The target is a sulfur relay protein of the TusE/DsrC/DsvC family, from Gammaproteobacteria.

Target sequence: MMTQTTSGKMQTNPYAIYNLAVCVDGREILTDQEGYIQDMDDWSEGFSKALAEREGLQLNEEHWEVIRYIRHYHEEHRVQAPVRDMIRHFSKAWGKERGNNRYLHEIFPKGGPQKQGNRLAGIRKTKGEH

Starting nanobody, numbered sequentially along the chain: QVQLQESGGGLEQPGGSLRLSCATSGVSIRLLDIGWYRQAPGKQRELVATFSFSGDTKYADFVEGRFTISRDNAKNTVYLQMNGLRPEDTAVYYCHAKSFLGSGSRGENYWGQGTQVTVSS

This is the structural model for those sequences.
């Protein structure tokens, strides 16, 4: 779909702002263009499922374990979980054959656990500070 | 909805043993931070034992190796084996869980109703 102008002047792309949402049980949950949630209080498991469906991903138990990890890490540290910390954790939980960067990217094919995982977990996109 | 039901409390002599159970429903315990707290009369509720974020076990210092936390994922149940009971272990013991799934930006805490443990001479 293309840009629309009013009165001959160019505005920011309104579809990038207004149509960037995930519908969950009849409610629109606002995201940015990449699918990162705007308000973390709006997150639910339904949001993860709806976003995953849009991205062509069927969530399974391992996905939920990663989503849980990311959400726990963010509550504890107030930053996104670094992929290195995820690998350390899942290497213990799943063994080295699955607890590694390659496997995490296989199950999160649209940007890996760092991007797709954080979007699904409802963690706002942040610049990171420490 | 997560529900926690404790059982296994009762009266015991010093040096005795009890095994507490926390039957969990509504969600797999693999997706919860789950453990045990206790509250003696007139005191604040305090941690007894839990599985840490990494899945390792953690115990309060007063446990001194006498208690063991365990879980059975197939039965969706967490246990507290209490050996070497002392009168100061007398308290209501609560199962506690924290879920980072469900909804909202923060994890949600769940508590059972508690089970009384009484150790008397």
């Amino acid at each position: 779909m293309m840009t629309q102008t009013t009165s001959g002047k160019m505005q920011t792309n309104p579809y990038a702002i207004y149509n960037l949402a995930v519908c969950v049980d009849g409610r629109e949950i606002l995201t940015d263009q990449e699918g990162y949630i705007q308000d973390m209080d709006d997150w639910s498991e339904g949001f993860s499922k709806a976003l995953a469906e849009r991205e062509g991903l069927q969530l399974n138990e391992e996905h939920w374990e990663v989503i849980r990890y990311i959400r726990h890490y963010h509550e504890e540290h107030r930053v996104q979980a670094p992929v290195r910390d995820m690998i350390r954790h899942f290497s213990k939980a799943w063994g080295k054959e699955r607890g590694n960067n390659r496997y995490l990217h296989e199950i999160f094919p649209k940007g890996g656990p760092q991007k797709q995982g954080n979007r699904l977990a409802g963690i706002r996109k942040t610049k990171g500070e420490h | 909805q997560v529900q926690l039901q404790e059982s296994g409390g009762g009266l015991e002599q010093p040096g005795g043993s009890l095994r507490l159970s926390c039957a969990t429903s509504g969600v797999s315990i693999r997706l919860l931070d789950i453990g045990w707290y206790r509250q003696a009369p007139g005191k604040q509720r305090e941690l007894v034992a839990t599985f840490s974020f990494s899945g390792d076990t953690k115990y309060a210092d007063f446990v001194e190796g006498r208690f063991t936390i365990s879980r059975d994922n197939a039965k969706n149940t967490v246990y507290l084996q209490m050996n070497g009971l002392r009168p100061e272990d007398t308290a209501v013991y609560y199962c506690h869980a924290k879920s980072f799934l469900g909804s909202g930006s923060r994890g949600e805490n769940y508590w059972g109703q508690g089970t009384q443990v009484t150790v008397s001479s």

All structures and binding changes described here come from computation, and none has been measured.

## Candidate 1: R30->Y

What does R30->Y in CDR1 do to the starting nanobody, which serves as the first reference?

Prediction: Binding is much weaker. R30 forms salt bridges with target E61 and E65, which a neutral tyrosine cannot make. Losing them may matter in this setting, but the candidate cannot be placed reliably on the target.

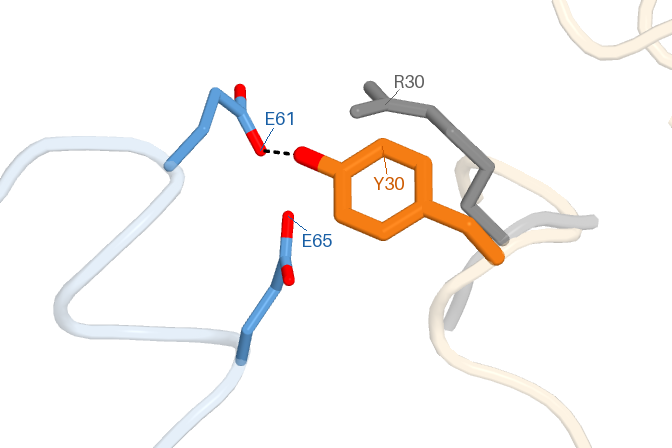
R30->Y near target E61 and E65, with the old side chain gray, the new one orange and target residues blue. In every panel, a dashed line is a polar contact in that particular model; a bond that most other predictions lack is treated as absent in the text.

## Candidate 2: G102->P

How does G102->P in CDR3 affect binding?

Prediction: It weakens sharply, and the binding geometry becomes uncertain. G102 hydrogen-bonds through its backbone to target E45, including a backbone-to-backbone bond. Proline has no amide hydrogen and restricts the loop's shape, so it probably disrupts this pairing.

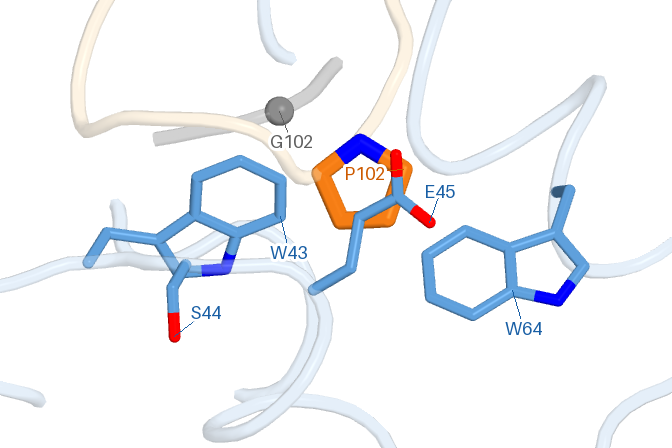
G102->P laid onto the reference pose, with target W43, S44, E45 and W64.

## Candidate 3: S54->R

What follows from S54->R in CDR2?

Prediction: Far weaker binding, with no dependable pose. S54 only grazes target H89, so lost contacts do not explain the drop. A long, positive arginine may be hard to accommodate here.

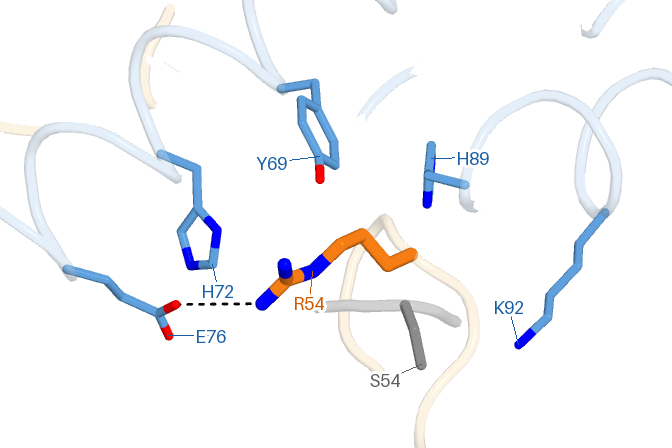
S54->R with target Y69, H72, E76, H89 and K92.

## Candidate 4: R30->Y and D33->E

How do R30->Y and D33->E fare together in CDR1?

Prediction: The pair binds much more weakly. In the reference, R30 pairs with target E61 and E65, and D33 with target R68. Glutamate keeps the negative charge with a longer reach, but no trustworthy complex emerges. R30->Y alone already gives a large drop, so the effect of D33->E is unknown.

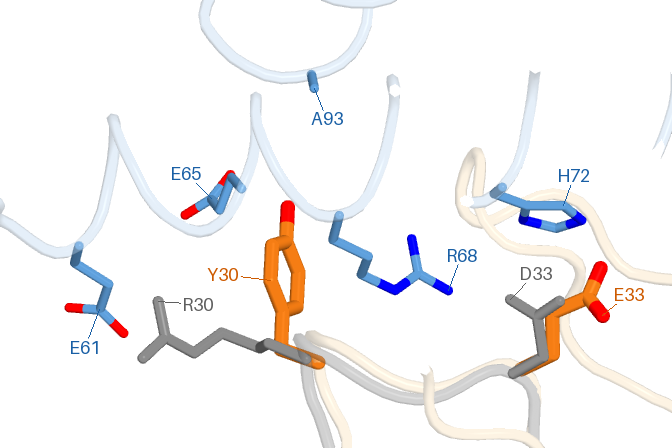
R30->Y and D33->E laid onto the reference pose, with target E61, E65 and R68.

## Candidate 5: F100->V

What happens with F100->V in CDR3?

Prediction: Binding becomes far weaker. F100 lies against target R68, H72 and E75 along a helix, and its backbone hydrogen-bonds to R71. Valine is probably too small to cover that surface, though its placement is unresolved.

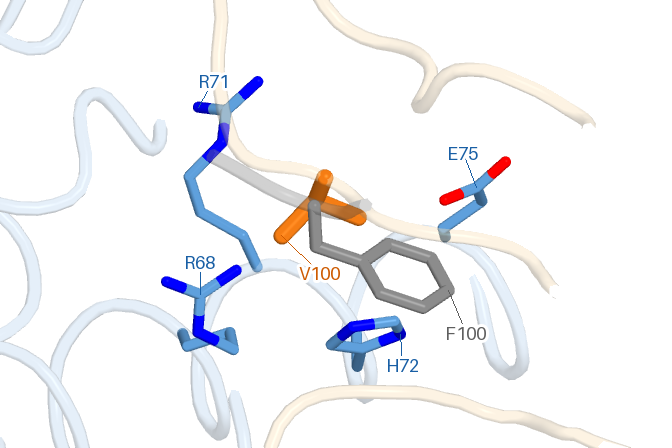
F100->V with target R68, R71, H72 and E75.

## Candidate 6: D56->N

What is the effect of D56->N in CDR2?

Prediction: The candidate is a much weaker binder and has no well-defined pose. D56 makes a salt bridge with target K92. Asparagine is nearly the same size but neutral, which points to the lost charge as a cause.

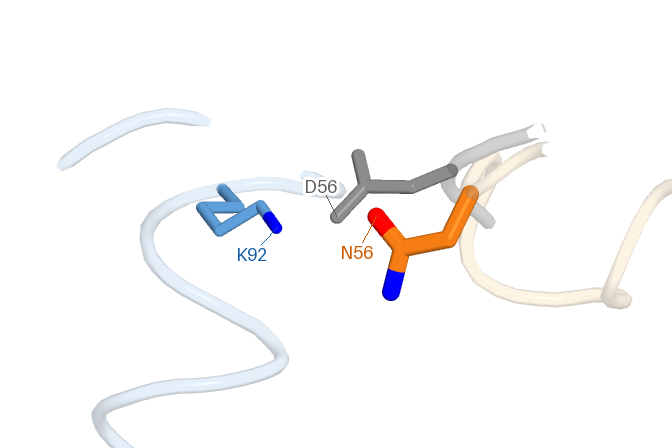
D56->N laid onto the reference pose, with target K92.

## Candidate 7: G102->R and S103->N

What do G102->R and S103->N do to binding through CDR3?

Prediction: They weaken it greatly, leaving the pose in doubt. G102 holds its backbone against target E45, while S103 rests on target S44. Larger side chains may prevent so close an approach, but the two mutations cannot be judged separately.

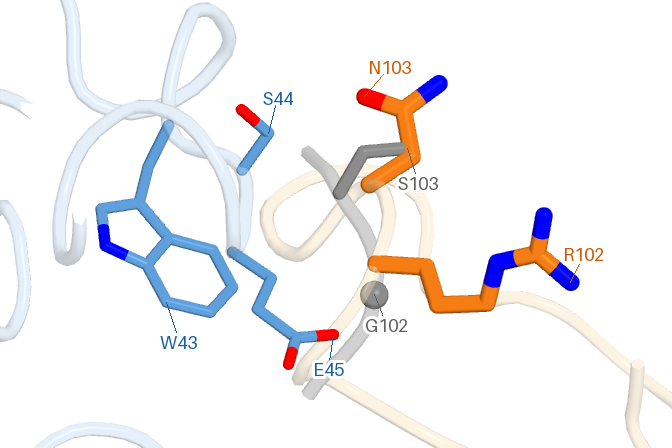
G102->R and S103->N with target W43, S44 and E45.

## Candidate 8: L101->I

How does the nanobody respond to L101->I in CDR3?

Prediction: Binding is far weaker, and no convincing pose is found. L101 nestles against target E45, W64 and R68. Isoleucine is equally large and hydrophobic but branches nearer the backbone, suggesting that shape matters here.

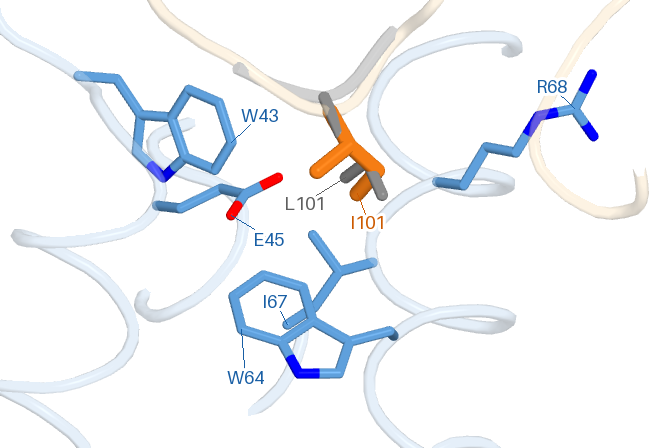
L101->I with target W43, E45, W64, I67 and R68.

## Candidate 9: E108->K

What comes of E108->K in CDR3?

Prediction: Binding is stronger, and this candidate becomes the reference. Neither glutamate nor lysine keeps a lasting contact with the target, so contacts do not explain the gain. The charge reversal might suit the site's acidic residues from a distance, or influence the loop's shape.

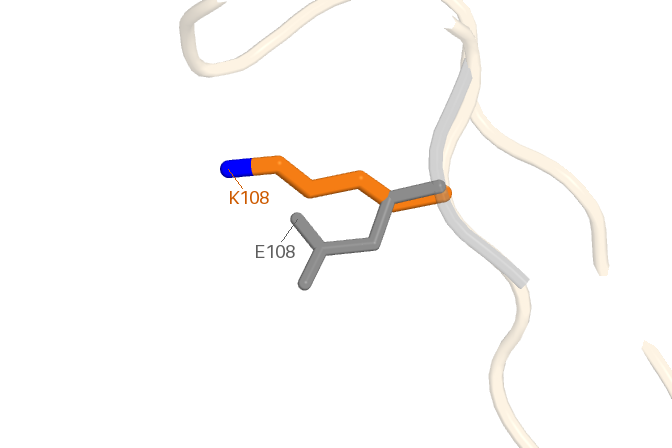
E108->K, with no target residue close enough to be drawn.

## Candidate 10: L101->F

With K108 in place, what does L101->F do?

Prediction: It makes binding much weaker. In this reference, L101 fits against target W43, E45, W64 and R68, whereas the phenylalanine version cannot be positioned with confidence. Together with the isoleucine result, this suggests a snug site where hydrophobicity alone is not enough.

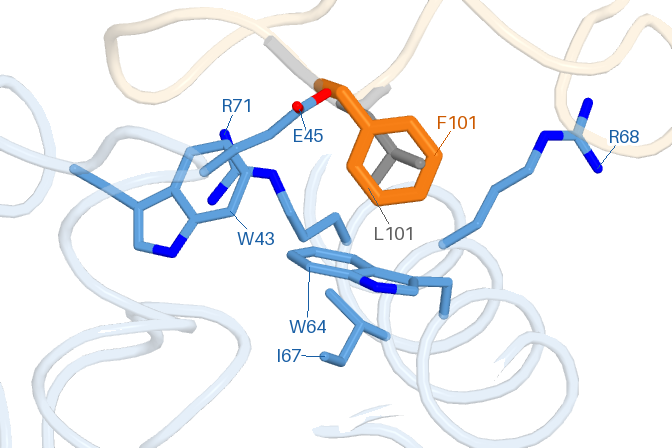
L101->F with target W43, E45, W64, I67, R68 and R71.

## Candidate 11: R30->K and L31->R

How does CDR1 perform with R30->K and L31->R?

Prediction: Weaker binding results. K30 gives up the salt bridges to target E61 and E65 and merely brushes target R68. R31 picks up a salt bridge with E61, but loses leucine's packing on target W64 and E65 and its backbone hydrogen bond to R68. Binder R106 also moves near the like-charged target R78. The new bridge apparently does not offset these changes, and neither mutation can be singled out.

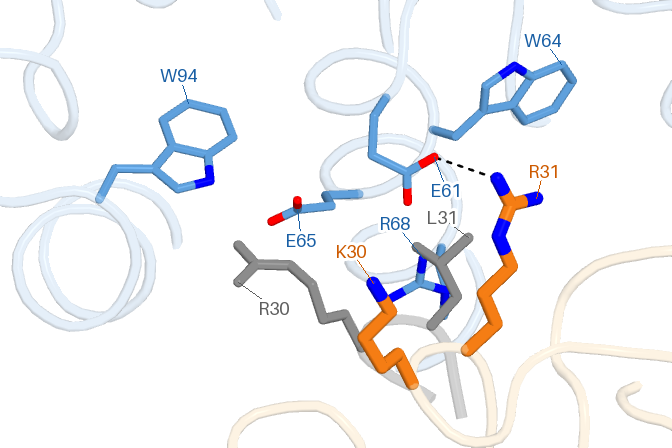
R30->K and L31->R with target E61, W64, E65 and R68.

## Candidate 12: D56->M

What does D56->M change?

Prediction: Binding is weaker than for the reference. The salt bridge to target K92 disappears, and methionine finds no stable contact in its place. Both neutral replacements therefore point to a benefit from negative charge here.

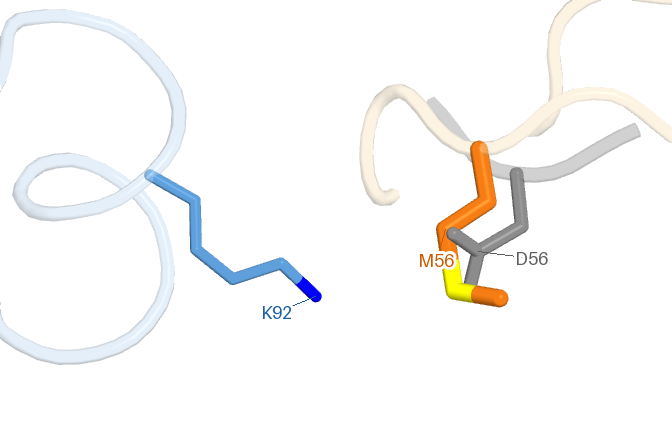
D56->M with target K92.

## Candidate 13: K98->E and S99->T

What is the outcome of K98->E with S99->T in CDR3?

Prediction: Much weaker binding, without a reliable pose. K98 forms a salt bridge with target E75, while S99 has no persistent target contact. Placing glutamate opposite E75 could turn attraction into repulsion, although threonine may also contribute.

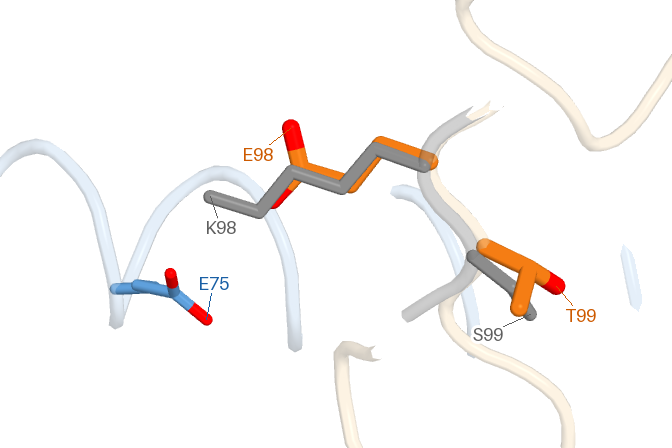
K98->E and S99->T laid onto the reference pose, with target E75.

## Candidate 14: F53->Y and G104->R

How do F53->Y in CDR2 and G104->R in CDR3 act together?

Prediction: Binding weakens markedly, and the arrangement of the complex is unclear. F53 sits against target R68, Y69 and H72, and the G104 backbone hydrogen-bonds to target W43 and R71. Tyrosine's hydroxyl may fit poorly, or arginine may crowd the loop and repel R71. Either mutation could be responsible.

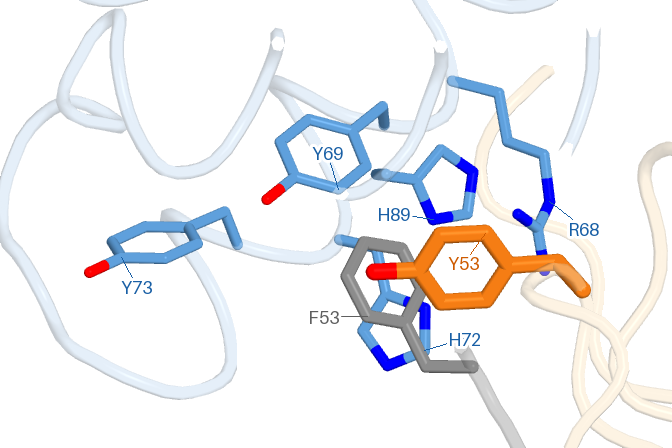
F53->Y laid onto the reference pose, with target R68, Y69, H72, Y73 and H89.

## Candidate 15: R30->Y and F53->L

What happens when R30->Y is paired with F53->L?

Prediction: The nanobody binds more strongly, and both mutations join K108 in the new reference. L53 keeps phenylalanine's packing against target R68, Y69 and H72, so an aromatic ring seems unnecessary. Y30 only skims target E65 and loses both of arginine's salt bridges. Binder L31 also stops packing against target W64, and binder D33 loses its bridge to R68.

These contacts do not account for the gain. R30->Y alone is strongly unfavorable in the starting design, so its effect may depend on L53 or K108. F53->L is not tested alone and cannot take sole credit.

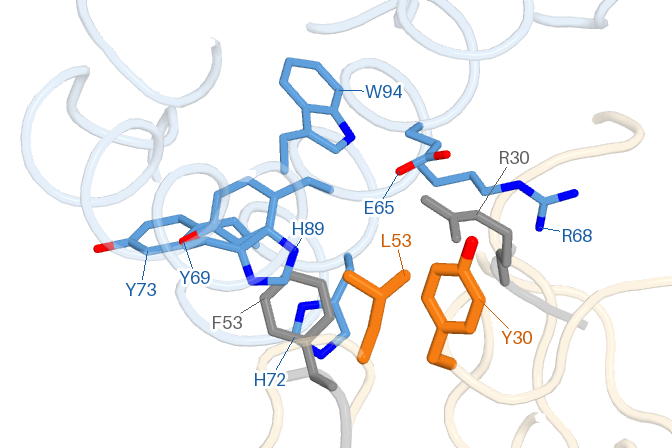
R30->Y and F53->L with target E65, R68, Y69 and H72.

## Candidate 16: S99->D

How does S99->D in CDR3 compare with this reference?

Prediction: Binding is stronger, and the mutation is kept. S99 makes only glancing contact with target R68, whereas D99 forms a salt bridge with it. The gain probably comes from giving R68 a negative partner again, now that binder D33 no longer pairs with it.

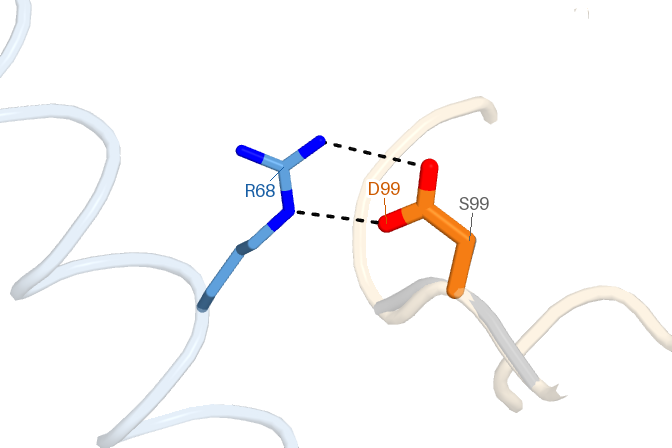
S99->D with target R68.

## The resulting design

Candidate 16 is the best overall, carrying R30->Y, F53->L, S99->D and E108->K. Its modelled interface is confident, and its predicted binding is much stronger than that of the starting nanobody.

Final sequence: QVQLQESGGGLEQPGGSLRLSCATSGVSIYLLDIGWYRQAPGKQRELVATFSLSGDTKYADFVEGRFTISRDNAKNTVYLQMNGLRPEDTAVYYCHAKDFLGSGSRGKNYWGQGTQVTVSS

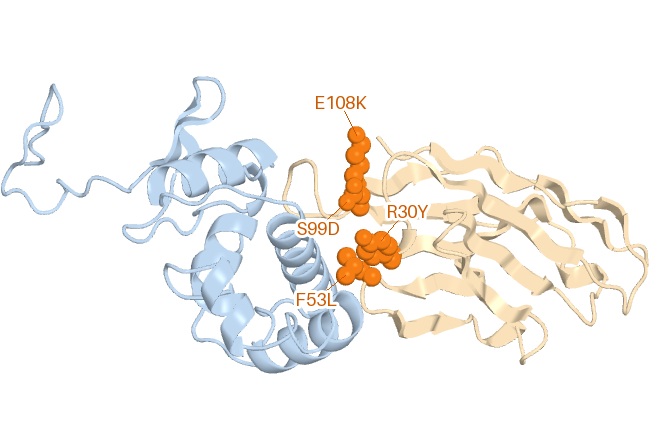
The whole final complex, with the target pale blue, the binder pale orange and the side chains that differ from the start as orange spheres.

## What this target wants

The predictions favor an interface carried mainly by CDR3. Binder position 100 suits a large aromatic side chain against target R68, R71, H72 and E75, and position 101 suits leucine against target E45, W64 and R68. They also favor keeping G102, S103, G104 and S105, which run closely along target M40, D41 and W43 to E45, bonding largely through the backbone.

Charges do best when matched locally: binder K98 with target E75, and binder D99 with target R68. Outside CDR3, leucines at 31 and 53 supply packing against the target helix. Lysine at 108 is favored without a steady contact. Aspartate at 56 outperforms both neutral replacements, although its bridge to target K92 is not among the final design's contacts. The preference at 30 depends on the rest of the binder.

The predictions argue against valine at 100, isoleucine or phenylalanine at 101, proline at 102 and arginine at 54. Bulky residues at 102 to 104 and a negative charge at 98 also look risky, though that evidence comes from paired mutations.